Biochemist: This site mixes a greasy helix face with exposed backbone and charged side chains, so a binder must bury hydrocarbon without stranding polar groups. The target is a DUF1488 domain-containing protein from Bradyrhizobium, and the binder is a nanobody, numbered sequentially rather than by an antibody scheme.

Target: MALEQACFTSFEYDRMIVRFSMRDGAKVIPCAISTSAMDELEGAGRAASSEREAQFMRLRARVEARAAVKYMAGEFEGVPAGIILRSIDFRKPK

Starting binder: EVQLVESGGGLVQTGDSLRLSCAASGSDHEFEVMAWFRQAPGKQRELVARVRKDGSTYYADFAKVRFTISRDTAKQTVYLQMSSLRPEDTAVYYCAVIEDRELYWGQGTQVTVSS

Folding the sequences together gives this model.
């Protein structure tokens, strides 16, 4: 579905992020999620670098859902402008 | 529970105008965002327009000249005014809202534009 097709792009060790893309129709939206956010979501400690793609795929539905909300709300950041997810994005608001 | 009901779709001719409405219920608070998406046959769903509770708007490139989104906060209703309709605008149009970091979707209303 649109805004839900999170596609793994790469793991960037130097930045400790996973890059992925989302689609809005034909438009490709650049996205990233911190490895800290993924580890916190799984709750099983720090995943090995070699397992980051598999970890992303296990979390894909939750990552998609949160990225879609930020995209729809217009919460863009980075260069190029896109969606960046961090631990705070998955913690319950108070 | 948030519920969304779209209305206003139908069969129109190229060049016609059409106004879609979506009534939202099930929340005591203003929705953070209300939006319209569309899905044409064989294509992925795409954002048409969204409006935040502060009134700011965003439009996809294909929509920004011909479509206008607006919301009525008192009625919890979002509208899409579509002008100069073209056959490529034929799609199911979906209402969507954000509440509490959750997306909610309507069931969709069909818009068919004949040449």
């Amino acid at each position: 579905m649109a805004l839900e097709q999170a596609c793994f792009t790469s793991f960037e060790y130097d930045r400790m992020i996973v890059r992925f893309s989302m689609r809005d129709g034909a438009k490709v939206i650049p996205c990233a999620i911190s490895t800290s956010a993924m580890d916190e979501l799984e709750g099983a400690g720090r995943a090995a670098s070699s397992e980051r793609e598999a970890q992303f795929m296990r979390l894909r539905a939750r990552v998609e859902a949160r990225a879609a909300v930020k995209y729809m709300a217009g919460e863009f950041e980075g260069v190029p402008a896109g969606i960046i997810l961090r631990s705070i994005d998955f913690r319950k608001p108070k | 529970e948030v519920q969304l009901v779209e209305s206003g779709g139908g069969l129109v001719q190229t060049g016609d105008s059409l106004r879609l409405s979506c009534a939202a219920s099930g929340s005591d608070h203003e929705f953070e965002v209300m939006a319209w998406f569309r899905q044409a046959p064989g294509k992925q769903r795409e954002l048409v327009a969204r409006v935040r509770k502060d009134g700011s708007t965003y439009y996809a490139d294909f929509a920004k000249v011909r479509f206008t989104i607006s919301r009525d906060t008192a009625k919890q209703t979002v509208y899409l005014q579509m002008s100069s309709l073209r056959p490529e605008d034929t799609a199911v149009y979906y209402c969507a809202v954000i509440e509490d970091r959750e997306l909610y979707w309507g069931q969709g209303t069909q818009v068919t534009v004949s040449s």

Structural biologist: Every structure and outcome here is computed, not measured. Initially, the binder's V33, A35, F37, A96, I98 and L103 surround the target's M72. Each trial modifies the current lead, beginning with this design.

Biochemist: Do R to T at position 52 and L to V at position 103 weaken binding?

Structural biologist: Yes, the prediction is far weaker. In CDR2, R52 hydrogen-bonds to the target's A73 backbone, while L103 in CDR3 covers the target's A68, V69 and M72. Both replacements are shorter and may fall short, but the variant has no reliable pose, and neither mutation can be singled out.

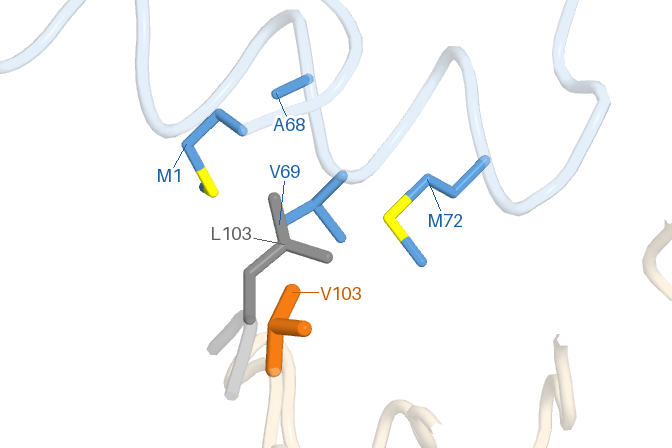
L to V at position 103 beside target A68, V69 and M72, with the old side chain gray, the new one orange and target residues blue. Here and below, any dashes link polar atoms that lie close in one sampled model; the description keeps to bonds found in a majority of the models.

Biochemist: Will the target be bound less tightly after Y to T at position 58?

Structural biologist: Yes, less tightly, by prediction. The binder's Y58, in CDR2, hydrogen-bonds to the target's K27. Threonine keeps a hydroxyl with much less reach, though no trustworthy pose emerges to test that explanation.

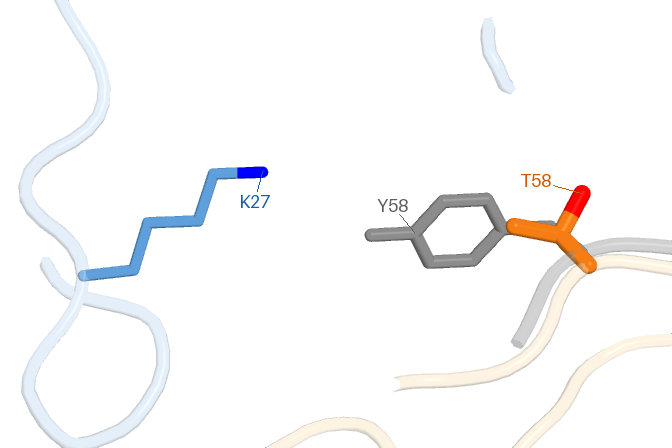
Y to T at position 58, with target K27.

Biochemist: Are V to I at position 33 and R to K at position 50 likely to reinforce the interaction?

Structural biologist: No, they likely undermine it. V33 in CDR1 rests against the target's M72 and A73, and R50 in CDR2 hydrogen-bonds to the M72 backbone. Isoleucine adds bulk and lysine has fewer hydrogen-bond donors. Either could matter, and the variant's placement is uncertain.

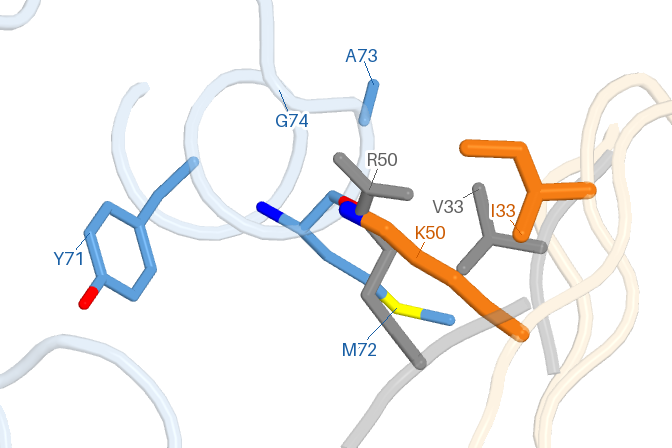
V to I at position 33 and R to K at position 50, near target Y71 through G74.

Biochemist: After Y to Q at position 58, does binding go down?

Structural biologist: Yes, predicted binding goes down. Glutamine could in principle replace tyrosine's hydrogen bond to the target's K27, but the model finds no dependable arrangement. The starting design remains the lead.

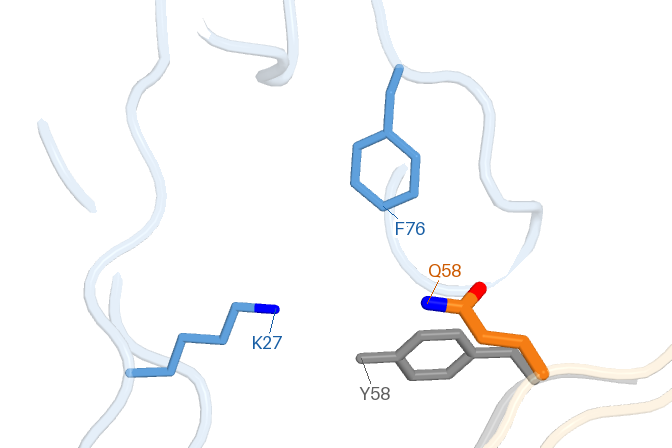
Y to Q at position 58, with target K27 and F76.

Biochemist: Explain what R to Y at position 101 does to binding.

Structural biologist: It severely impairs predicted binding, leaving no convincing pose. Although the binder's R101, in CDR3, lies near the target's similarly charged R66, it hydrogen-bonds to the backbone of the target's D89 and R91. Tyrosine cannot reproduce arginine's array of donors, which probably outweighs any relief from repulsion.

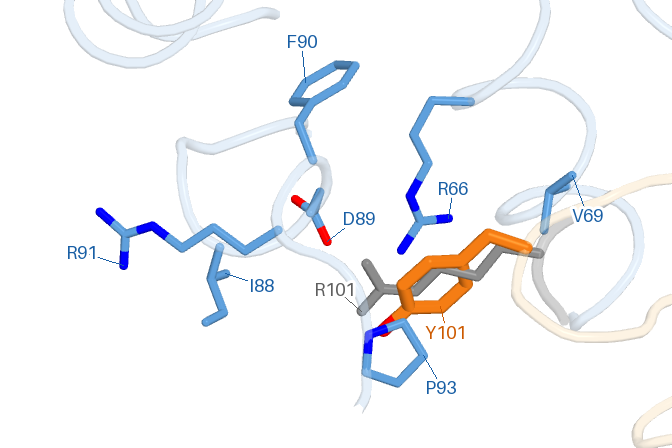
R to Y at position 101, with target R66, D89 and R91.

Biochemist: Predict how Y to Q at position 58 together with V to T at position 97 shifts affinity.

Structural biologist: Upward; affinity likely rises, and this becomes the current lead. Q58 gives up the bond to the target's K27 and only grazes its F76. In CDR3, T97 brushes the target's M72, as valine did. The binder's R50 gains a bond to the target's Y71 backbone, while its R45 loses one to G25. Since Q58 alone fares worse, T97 makes the difference in this pairing, though its contacts don't explain why.

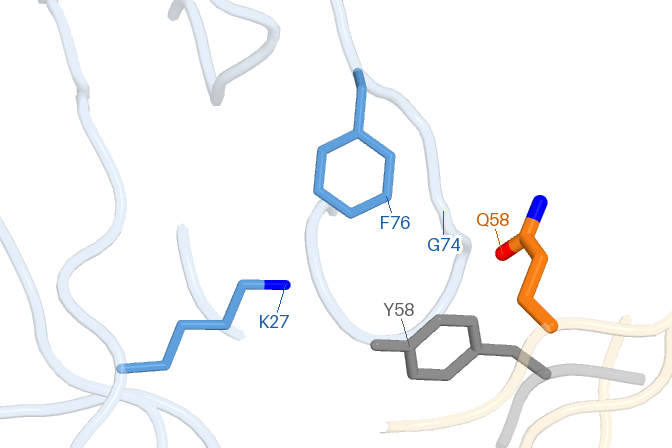
Y to Q at position 58, with target K27, G74 and F76.

Biochemist: Do E to D at position 32 and L to I at position 103 make this a weaker binder?

Structural biologist: No, a stronger one in the model, and both carry forward. Neither acid at position 32, in CDR1, steadily touches the target. In the preceding lead, L103 contacts the target's A68 and M72; I103 adds V69. Its branching may fit the helix better, but the mutations aren't tested separately.

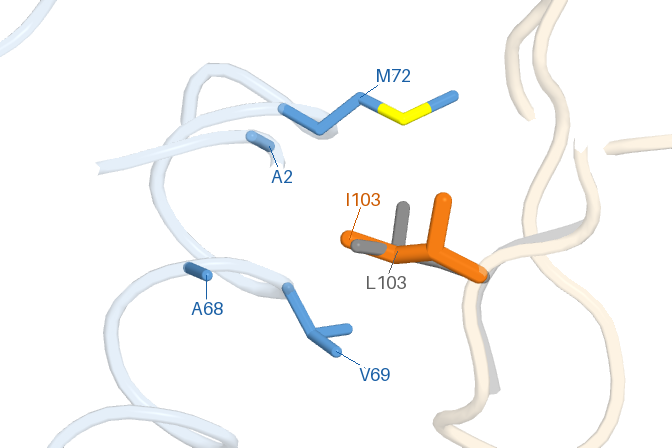
L to I at position 103, with target A68, V69 and M72.

Biochemist: Will the target be held less tightly after R to T at position 101?

Structural biologist: Yes, less tightly, we expect. The binder's R101 bonds to the backbone of the target's I88, D89 and R91, and lies against R66 and P93. Threonine loses all that and merely skims V69. Again, arginine's reach and donors seem worth the nearby positive charge.

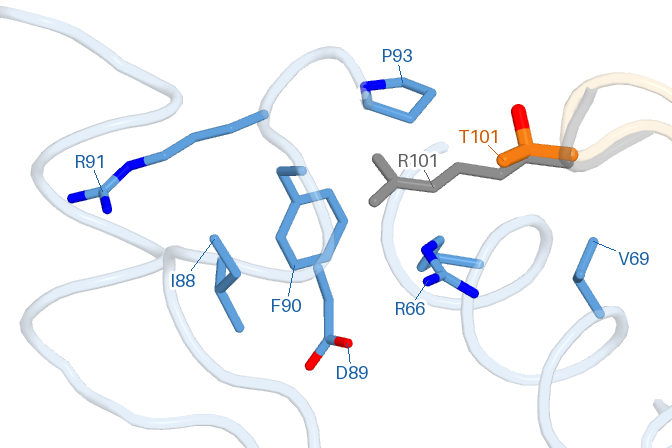
R to T at position 101, with target R66, I88, D89 and R91.

Biochemist: Is R to T at position 52 likely to reinforce the interaction?

Structural biologist: No, it is likely left about as is, so the lead keeps arginine. The binder's R52 bonds to the backbone of the target's A73 and G74, whereas threonine makes no lasting contact. Those bonds appear dispensable here, perhaps because water substitutes readily.

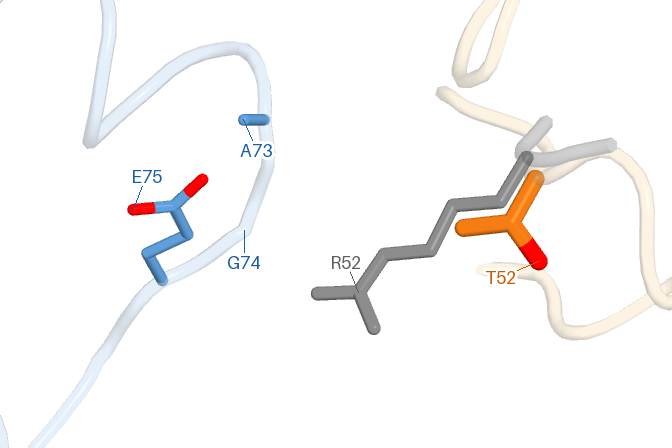
R to T at position 52, with target A73, G74 and E75.

Biochemist: Does binding drop after A to I at position 35?

Structural biologist: Yes, it drops sharply in the prediction. Both side chains at this CDR1 position touch the target's M72. With isoleucine, however, the binder's A96 loses M72, its I103 loses A68, and its L47 loses a backbone bond to D24, despite new contacts elsewhere. The extra bulk probably crowds the methionine's pocket.

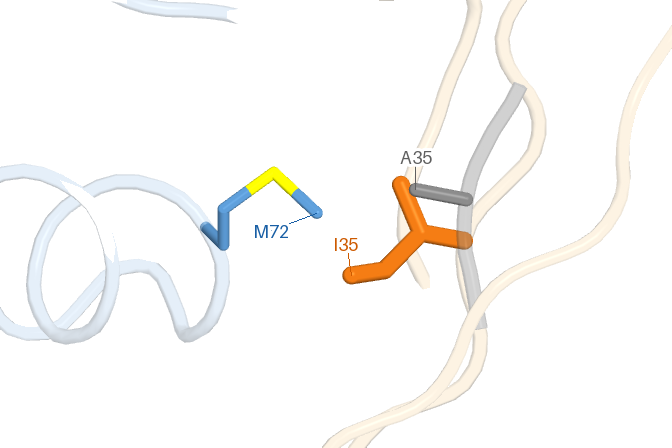
A to I at position 35, with target M72.

Biochemist: Explain what R to Y at position 50 and R to Q at position 52 do.

Structural biologist: They greatly impair modelled binding, and no credible pose remains. The binder's R50 bonds to the backbone of the target's Y71 and M72, and R52 to that of A73 and G74. Arginine suits the carbonyls exposed where a helix ends. Since R52 can be replaced by threonine, I suspect position 50, but it isn't isolated.

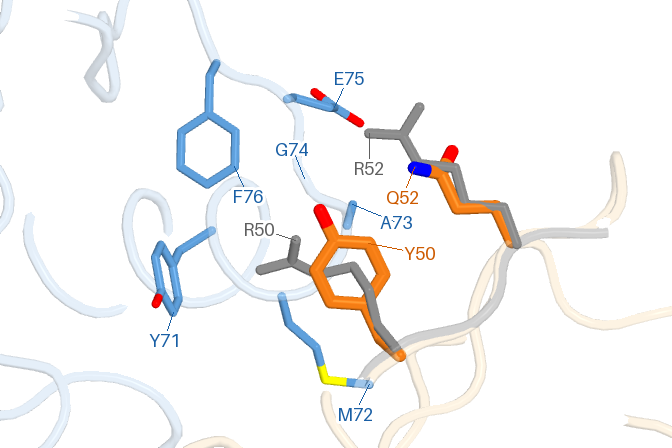
R to Y at position 50 and R to Q at position 52, laid onto the earlier design's pose near target Y71 through G74.

Biochemist: Which way do T to R at position 97 and I to V at position 98 shift affinity?

Structural biologist: Downward; affinity likely falls a long way. The binder's R97 lacks even threonine's faint contact with the target's M72. I98, in CDR3, spans the target's V69, M72 and A73, while valine keeps only M72. This pair alone can't tell us which mutation is responsible.

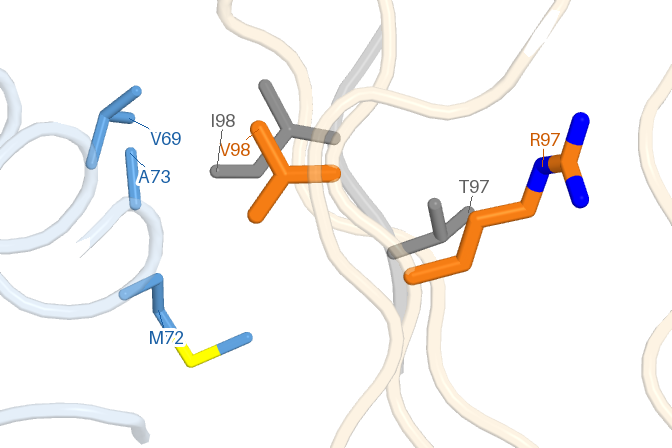
T to R at position 97 and I to V at position 98, with target V69, M72 and A73.

Biochemist: Does I to V at position 98 by itself weaken binding?

Structural biologist: No, predicted binding is essentially unchanged, and the lead keeps I98. Valine retains the target's V69 and M72, while the binder's V33 picks up A73. That implicates R97 in the previous loss, possibly because its bulk and charge disturb the base of CDR3.

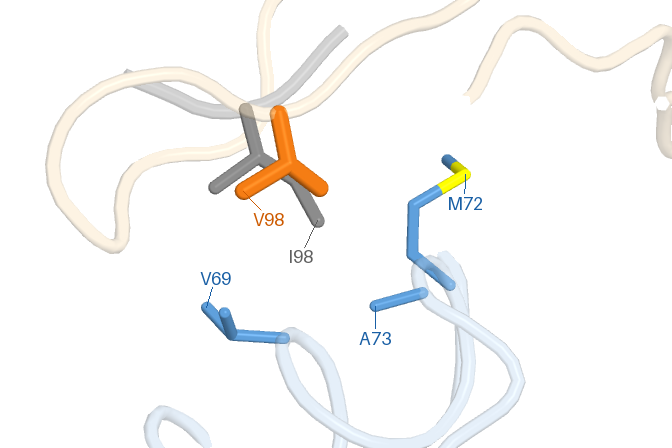
I to V at position 98, with target V69, M72 and A73.

Biochemist: Will the target be bound less tightly after I to E at position 103?

Structural biologist: No, more tightly according to the model, making this the current lead. Glutamate loses the target's A68 but keeps V69 and M72, adds M1 and A2, and hydrogen-bonds to the A2 backbone. The binder's R45 also regains its bond to the target's G25. Glutamate's hydrocarbon stem apparently preserves packing while its carboxylate finds a polar partner.

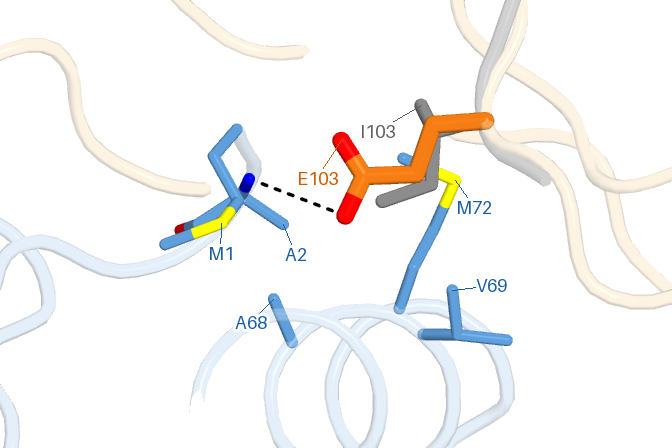
I to E at position 103, with target M1, A2, V69 and M72.

Biochemist: Are V to M at position 33 and I to F at position 98 likely to strengthen the interaction?

Structural biologist: No, they likely undermine it badly. The binder's V33 and I98 both contact the target's M72 and A73, and I98 also reaches V69. Enlarging both may overfill that space, but without a reliable pose or separate trials, this remains an inference.

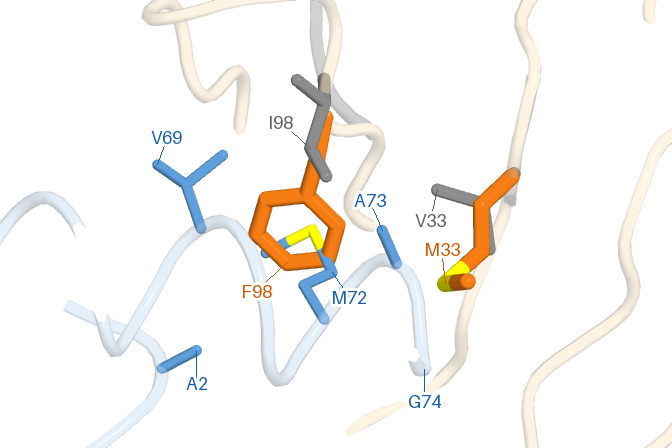
V to M at position 33 and I to F at position 98, laid onto the earlier design's pose near target V69, M72 and A73.

Biochemist: With R to Y at position 101 and E to F at position 103, does binding go down?

Structural biologist: Yes, computed binding goes down steeply. The binder's Y101 hydrogen-bonds to the target's R66 but loses the backbone bonds to I88, D89 and R91. F103 covers the target's A2, A68, V69 and M72 without glutamate's hydrogen bond. Y101 already fares poorly in the starting design, so phenylalanine's share is unknown.

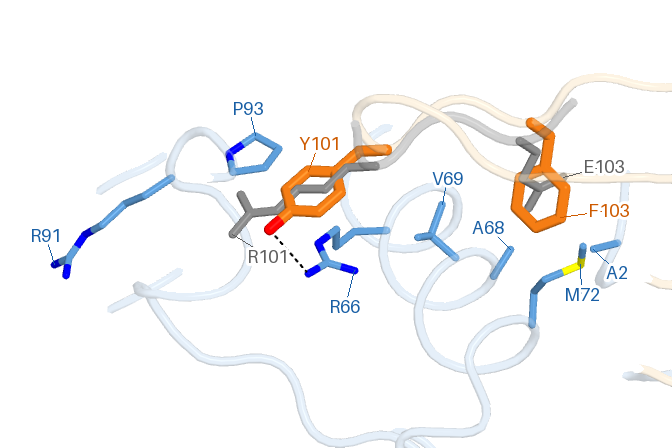
R to Y at position 101 and E to F at position 103, with target A2, R66, M72 and R91.

Biochemist: Explain what E to R at position 103 does to binding.

Structural biologist: It strongly impairs predicted binding. The binder's E103 hydrogen-bonds to the target's A2 backbone, presumably as an acceptor, a role arginine cannot fill. Positive charge near the target's amino terminus could also hurt, though the pose is too uncertain to say.

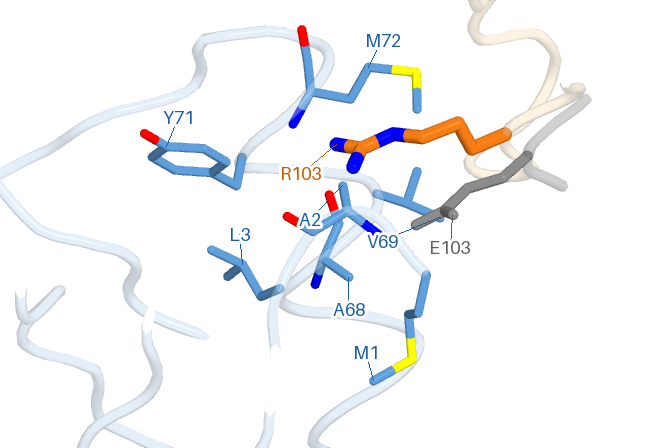
E to R at position 103, laid onto the earlier design's pose near target M1, A2, V69 and M72.

Biochemist: Which design comes out best overall?

Structural biologist: The one carrying D32, Q58, T97 and E103. It is predicted to bind far better than the start, with a confidently modelled interface.

Final binder: EVQLVESGGGLVQTGDSLRLSCAASGSDHEFDVMAWFRQAPGKQRELVARVRKDGSTQYADFAKVRFTISRDTAKQTVYLQMSSLRPEDTAVYYCATIEDREEYWGQGTQVTVSS

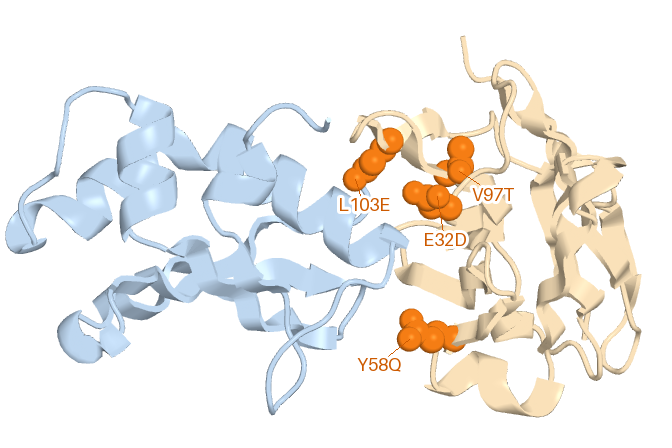
The final complex, with the target pale blue, the binder pale orange and side chains that differ from the start as orange spheres.

Biochemist: So what does this target want from a binder?

Structural biologist: The predictions favor a snug hydrophobic pocket for the target's M72, lined by the binder's V33, F37, A96, I98 and W105. Position 35 does better small, and 98 accepts isoleucine or valine. Around that pocket, they favor polar groups that reach the target's backbone: the binder's R101 to I88, D89 and R91, its E103 to A2, and probably its R50 to Y71 and M72. R52 is more negotiable, while D32, Q58 and T97 are supported only in combinations.

They argue against replacing R101 just to relieve charge repulsion, placing arginine at 97 or 103, and crowding the methionine pocket with larger side chains.